A tryptophan on a loop is the landmark of this site on the target, a predicted DNA-binding protein of the MmcQ/YjbR family from the Terrabacteria group. Around it lie other aromatic residues and several lysines. Every structure and binding effect here is computed, not measured.

Target sequence: MTEKRDWSEVRDAVREFALGLPGAVEEFPWGECVIKVNKKIFVFLGVGDGSHPPAVTVKLTDADAHAHALSMPGARPAGYGLGKSGWVWLPLDEEGAPPAALLCDWAEESYRVVAPKRLVTELDSAALPGEGEGG

Starting minibinder, 78 residues: PPGYSAFDALDLAERYHDGEKQGRPEAAAELRSLVEAGLVDDQFFEFMENIIAEVPSAEDKEMLESFRDLARRLRAAQ

Predicted complex (target, then binder):
């Protein structure tokens, strides 16, 4: 009955997923976790210690993904002009906040927008494990 | 300092650029305190370069560049 208050687990899941993408590294400017590929940020994860509203910020240039993200509770175009470039700020402590799986999908979409093509190709190659092992 | 994030830098940049009569000197003083606290480091500048590259308008870039240049000057004066 406290699922909607479990933002730290969601944030950690997104962080772990994003760091698993080819060439991803994290840094902590002013304590804010940012995840970068080829020196470019593709996910902002915030400070994570409860001192700021917990949020995930990702770059979504596909119109459907962008509109979907903006439909989430409390979501806004990122400030400072970043929203014009496709960045969406997604609070994690709202009722109805996106589940980790959806946020991870959006982190991967952001990665695909930001990363050099060679690393996106590497990601796509890793994603072809013989589809539908079917079990 | 507790309670700061990288996006607080961008709020501070906006206050510096667009501040009311008292807002600009207060924003500059706050940035100076952060410089003195060692929070304006190489990761901060790389973060600022990332943001500047991502904003689409020349006006927004110039606002952020002005703030970054102030931060650079304040750090150099240390």
């Amino acid at each position: 009955m406290t699922e909607k208050r479990d933002w730290s687990e969601v944030r950690d899941a997104v962080r772990e997923f994003a760091l698993g993408l080819p060439g991803a590294v994290e840094e902590f400017p002013w304590g804010e976790c940012v995840i970068k590929v080829n020196k470019k940020i593709f996910v902002f994860l915030g400070v994570g210690d409860g001192s700021h509203p917990p949020a995930v910020t990702v770059k979504l240039t596909d119109a459907d993904a962008h509109a979907h993200a903006l439909s989430m509770p409390g979501a806004r175009p990122a400030g400072y002009g970043l929203g014009k470039s496709g960045w969406v700020w997604l609070p994690l402590d709202e009722e109805g906040a996106p589940p980790a799986a959806l946020l991870c999908d959006w982190a991967e979409e952001s990665y695909r927008v930001v990363a050099p093509k060679r690393l996106v190709t590497e990601l796509d190659s890793a994603a072809l494990p013989g589809e539908g092992e079917g079990g | 300092p507790p309670g700061y994030s990288a996006f607080d830098a961008l709020d501070l940049a906006e206050r510096y650029h667009d501040g009311e009569k008292q807002g600009r000197p207060e924003a500059a003083a706050e940035l100076r305190s952060l410089v003195e606290a060692g929070l304006v480091d190489d990761q901060f500048f790389e973060f600022m370069e990332n943001i500047i590259a991502e904003v689409p308008s020349a006006e927004d870039k110039e606002m952020l560049e002005s703030f970054r240049d102030l931060a650079r000057r304040l750090r150099a004066a240390q």

The binder surrounds that tryptophan, Trp30, with mostly nonpolar side chains. Its first helix meets target Glu32, His52 and Tyr80, while its third crosses the strands carrying target Ile41, Phe44 and Trp87.

The first variant swaps binder Ala6 to Leu and Asn50 to Asp. Ala6 sits against target Glu32, and Asn50 hydrogen-bonds to the backbone of target Lys39 and Ile41. Predicted binding is weaker than for the starting design. Leu6 reaches target Pro29 and Phe44, but Asp50 loses the hydrogen bonds, probably because a carboxylate cannot donate them as an amide does.

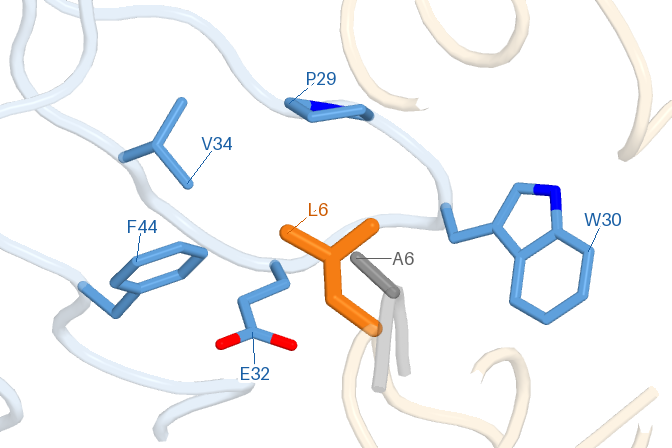
Ala6 to Leu, with the old side chain gray, the new one orange, and target Pro29, Trp30, Glu32, Val34 and Phe44 blue. Throughout, dashed lines are the polar contacts of just the one model drawn; the description keeps to bonds found in a majority of the models.

At the same contacts, binder Ala6 to Val is paired with Asn50 to Asp. This also underperforms in silico. Val6 adds nonpolar contacts and Asp50 forms a salt bridge with target Lys36, yet the amide's backbone bonds are again missing. Their loss or crowding at position 6 could explain both results.

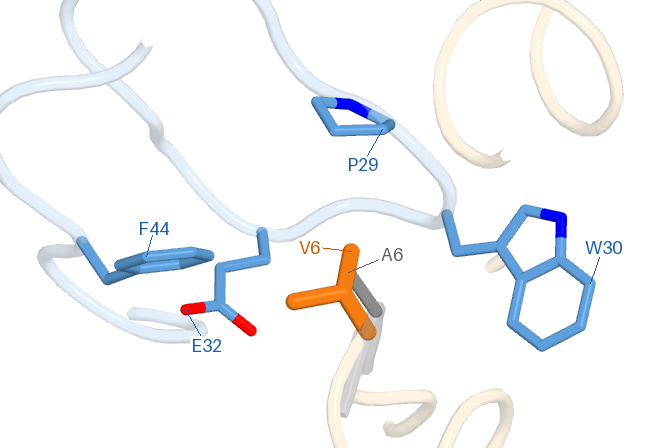
Ala6 to Val beside target Pro29, Trp30, Glu32 and Phe44.

Next come binder Glu14 to Met and Val40 to Leu, where the old residues lie against target Tyr80 and graze Trp30, respectively. The pair is predicted to be neutral, so the starting design stays. Met14 keeps the tyrosine contact and Leu40 settles against the tryptophan, but small losses elsewhere may offset that.

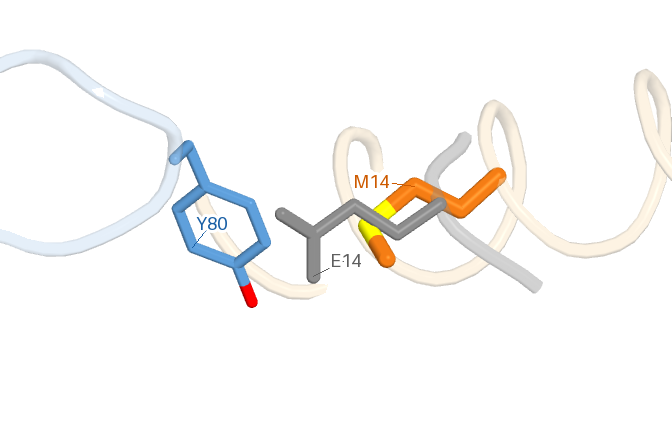
Glu14 to Met next to target Tyr80.

Binder Leu12 to Met and Ala53 to Glu alter residues in the first and third helices that have no lasting target contact. The variant outperforms in silico, and both swaps are carried forward. Met12 reaches target Trp30, and Glu53 makes a salt bridge with target Lys40. A flexible thioether suits an aromatic face and an acid suits a lysine, so either could be responsible.

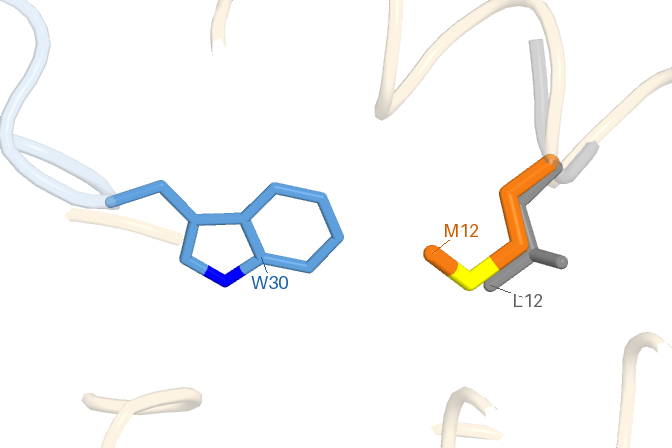
Leu12 to Met with target Trp30.

On that background, binder Tyr4 to Leu accompanies Gln43 to Asp. Tyr4 touches target Trp30, while Gln43 lies against target Glu27 and Pro29 and hydrogen-bonds to the Phe28 backbone. The combination is predicted to be deleterious. Leu4 still meets the tryptophan, but Asp43 gives up the glutamine's contacts and puts a negative charge near Glu27, the likelier cause.

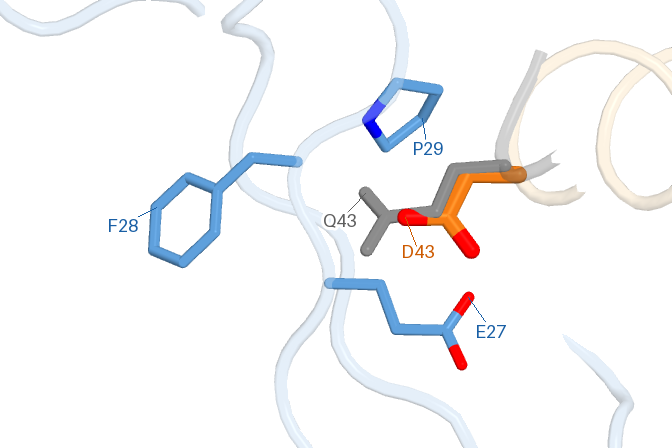
Gln43 to Asp near target Glu27, Phe28 and Pro29.

Binder Tyr4 to Leu returns with Leu39 to Val. Both loop residues meet target Trp30, Leu39 through a backbone hydrogen bond. Predicted binding is essentially unchanged, and neither swap is kept. Both contacts survive, plausibly because leucine can also cover the ring and the backbone bond needs no particular side chain.

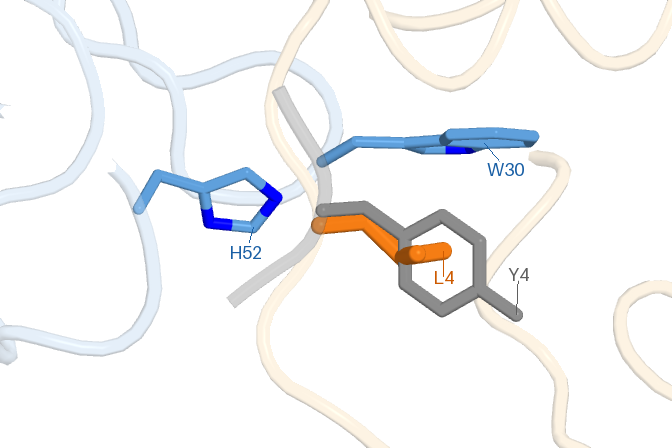
Tyr4 to Leu with target Trp30 and His52.

Another variant makes binder Ala9 to Leu and Phe47 to Pro. Ala9 touches target Trp30, and Phe47 rests on target Pro29, Ile41 and Phe44. It underperforms the best design so far in silico. Leu9 and Pro47 both contact Trp30, but binder Met12 and Leu34 leave it, and position 47 loses Ile41 and Phe44. Proline probably underfills this hydrophobic patch and may strain the third helix.

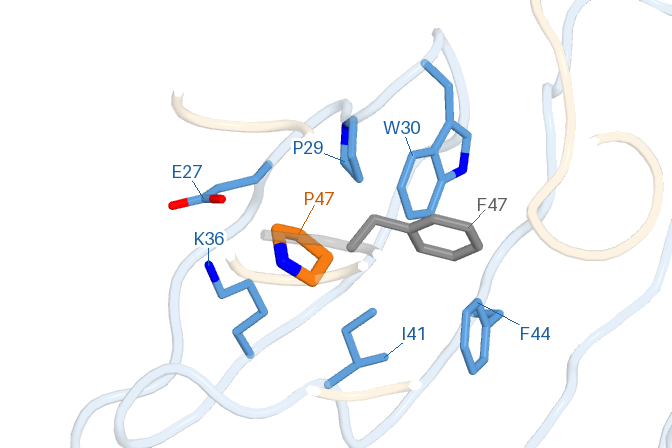
Phe47 to Pro among target Pro29, Trp30, Ile41 and Phe44.

Binder Leu31 to Glu changes a second-helix residue with no stable target contact, and Pro56 to Ile changes a loop residue against target Lys84. Predicted binding weakens. Ile56 keeps that contact and Glu31 gains none, while binder Asn50 loses its bond to target Ile41. The local contacts explain little, and the cost may lie in the binder's own fold.

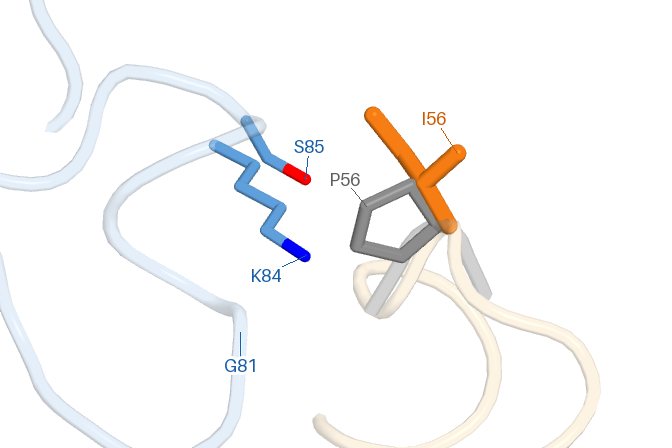
Pro56 to Ile beside target Gly81, Lys84 and Ser85.

Binder Asp11 to Tyr comes with Glu54 to Trp. Asp11 makes a backbone hydrogen bond to target Tyr80, while Glu54 pairs with target Lys59 and hydrogen-bonds to Ser85 and Trp87. Predicted binding is far weaker. The model finds no reliable placement for the binder, so new contacts cannot be read. I suspect the bulky indole replacing a well-connected acid, though Tyr11 may contribute.

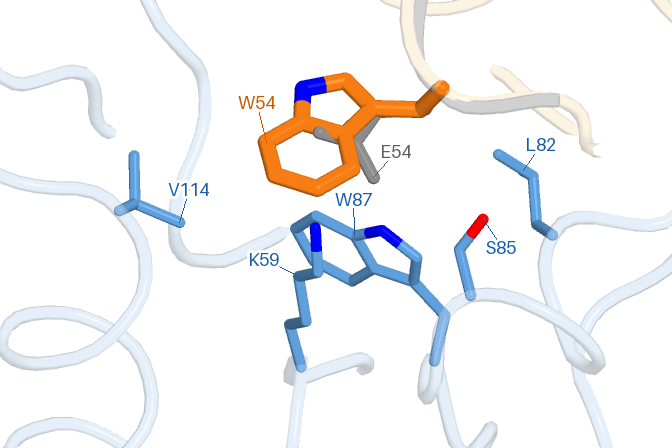
Glu54 to Trp, laid onto the earlier design's pose, with target Lys59, Leu82, Ser85 and Trp87.

Binder Ala9 to Met and Phe47 to Tyr revisit the contacts with target Trp30 and the hydrophobic patch. Together they are predicted to be deleterious. Met9 stays on the tryptophan, while Tyr47 hydrogen-bonds to target Glu32 and leaves target Phe44. The hydroxyl may suit this patch poorly, or position 9 may have little room.

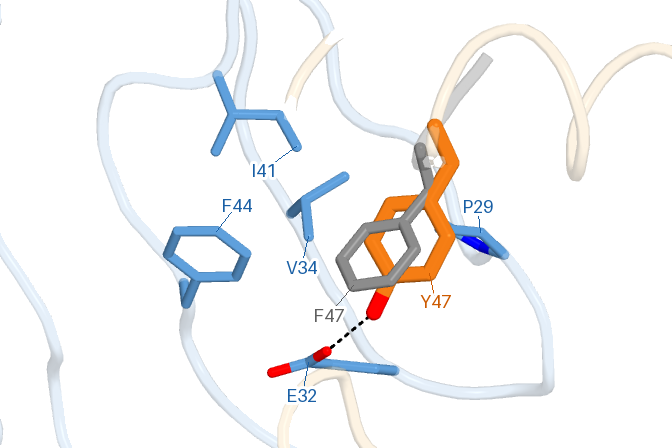
Phe47 to Tyr among target Pro29, Glu32, Ile41 and Phe44.

Binder Asp11 to Gly and Glu14 to Thr shorten two residues that contact target Tyr80. The result is neutral in silico and is not retained. Both new residues only brush the ring, which suggests that the original contacts contribute little.

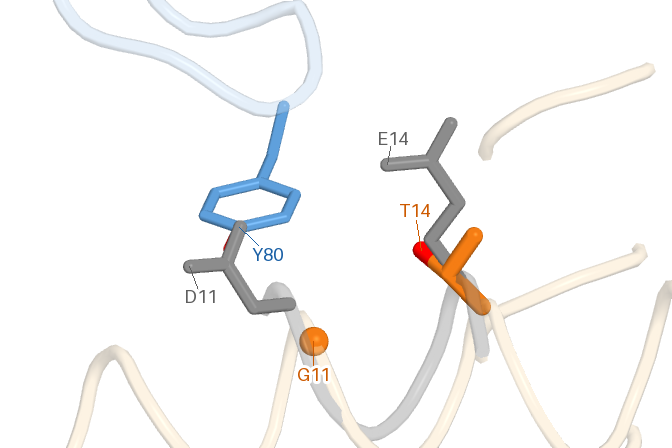
Asp11 to Gly and Glu14 to Thr beside target Tyr80.

A lone swap, binder Ser5 to Thr, adds a methyl group to a loop residue touching target His52. Predicted binding is weaker. Thr5 keeps His52 and also reaches target Glu32 and Val47, so the contacts do not account for the decline.

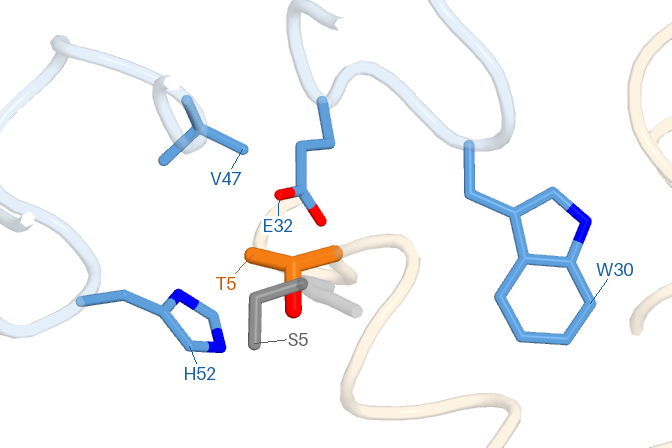
Ser5 to Thr with target Trp30, Glu32, Val47 and His52.

Binder Gln43 to Glu and Asn50 to Phe replace the amides bonded to the target backbone at Phe28 and at Lys39 and Ile41. Predicted binding holds level, and the best design so far stays. Glu43 lies near target Glu27 but, unlike the shorter aspartate, keeps the Phe28 bond. Phe50 lies against target Lys40 and Ile41, perhaps making up in packing what it loses in hydrogen bonds.

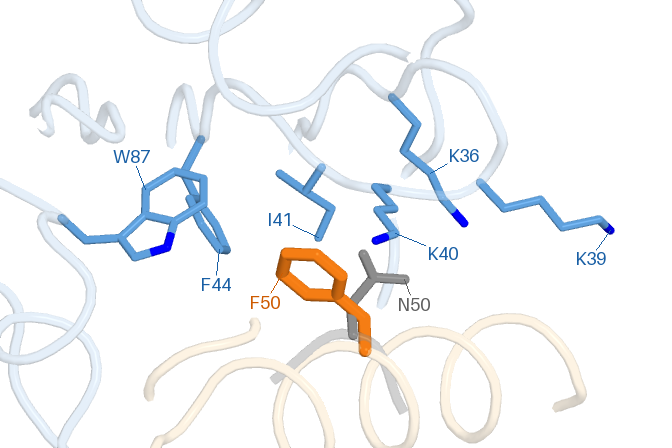
Asn50 to Phe near target Lys39, Lys40 and Ile41.

Binder Tyr4 to Gln, at target Trp30, is then combined with Phe47 to Tyr on the hydrophobic patch. This variant underperforms in silico. Gln4 leaves the tryptophan and only skims the region around target Tyr80, while Tyr47 keeps the patch contacts and adds target Val34. Uncovering Trp30 or bringing a hydroxyl into nonpolar surroundings could each be costly.

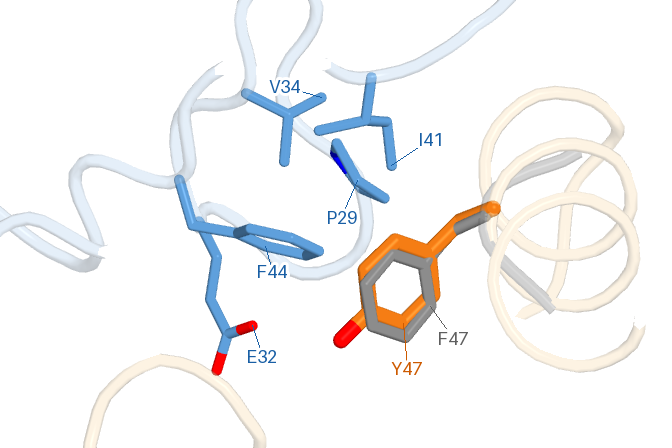
Phe47 to Tyr with target Pro29, Val34, Ile41 and Phe44.

Binder Asn50 to Gln, on its own, lengthens the amide that bonds to the backbone of target Lys39 and Ile41. The swap is predicted to be beneficial and is carried forward. Gln50 loses the Lys39 bond but keeps the one to Ile41 and lies along target Lys40. The extra methylene seems to combine the packing seen for phenylalanine with an amide's hydrogen bonding.

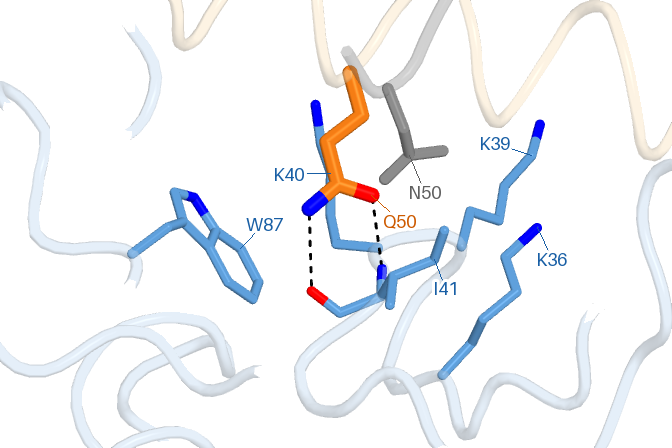
Asn50 to Gln beside target Lys39, Lys40 and Ile41.

Next door, binder Ile51 to Phe enlarges a residue touching target Leu82. Predicted binding is much weaker than for the best design so far. Phe51 keeps Leu82 and adds target Phe44, but binder Phe47 loses target Ile41 and contacts around the first helix shift. The ring probably wedges its neighbours out of position.

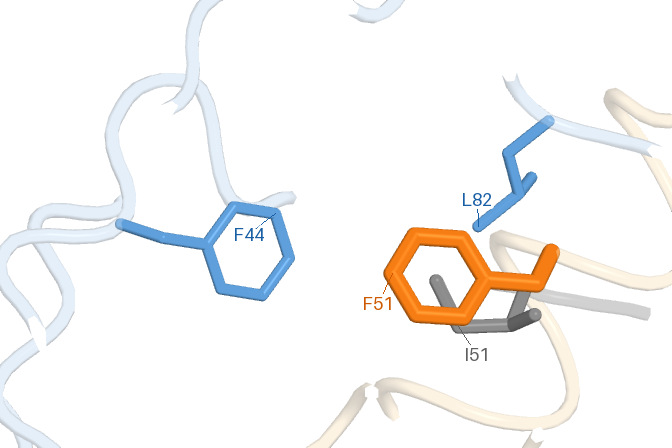
Ile51 to Phe with target Phe44 and Leu82.

Binder Leu39 to Val, at the backbone bond to target Trp30, is paired with Leu64 to Phe, at a fourth-helix position without a persistent target contact. Predicted binding is stronger, and both swaps are kept. Val39 retains the bond and rests against the tryptophan, while Phe64 reaches target Tyr80. Since Val39 appeared earlier in a neutral pair, the new aromatic contact is a plausible cause, but neither swap is tested alone.

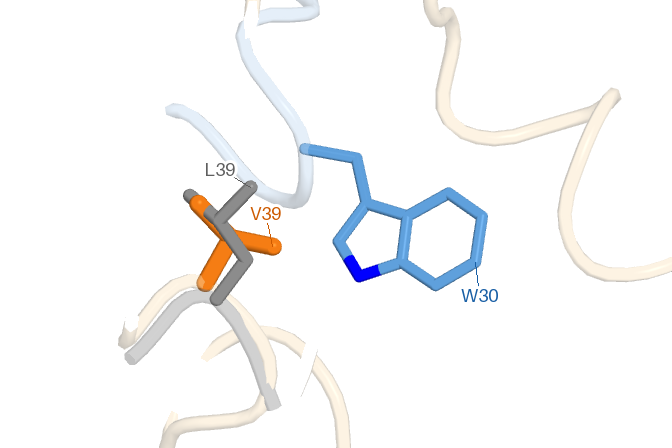
Leu39 to Val next to target Trp30.

That variant is the best overall, with far stronger predicted binding than the start. It carries Leu12 to Met, Leu39 to Val, Asn50 to Gln, Ala53 to Glu and Leu64 to Phe.

Final sequence: PPGYSAFDALDMAERYHDGEKQGRPEAAAELRSLVEAGVVDDQFFEFMEQIIEEVPSAEDKEMFESFRDLARRLRAAQ

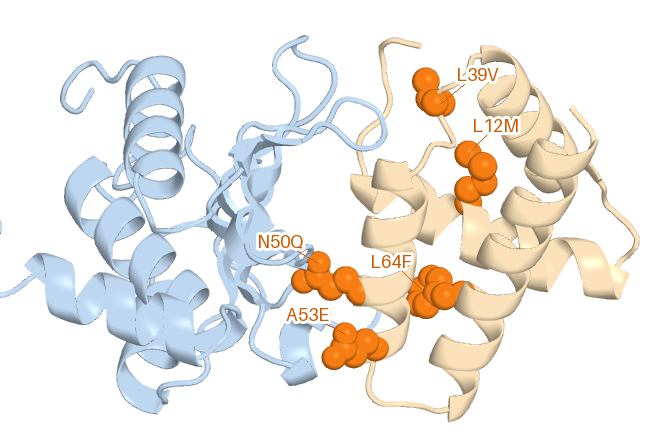
The final complex, with the target pale blue, the binder pale orange and the side chains that differ from the start as orange spheres.

The predictions favor a binder that encloses target Trp30 in nonpolar and aromatic side chains, here from binder positions 4, 9, 12, 34, 39 and 44. They also favor phenylalanine at binder 47 against target Ile41 and Phe44, isoleucine at 51 against target Leu82, and possibly an aromatic at 64 for target Tyr80. Along the third helix, the preferred polar groups are glutamines at 43 and 50 that reach the target backbone, and glutamates at 53 and 54 facing target Lys40 and Lys59.

The clearest things to avoid are phenylalanine at binder 51 and threonine at 5, even though both add contacts. With less certainty, because the swaps come in pairs, the predictions also disfavor larger residues at 6 and 9, aspartate at 43 or 50, proline or tyrosine at 47, glutamine at 4, and tryptophan in place of the acid at 54.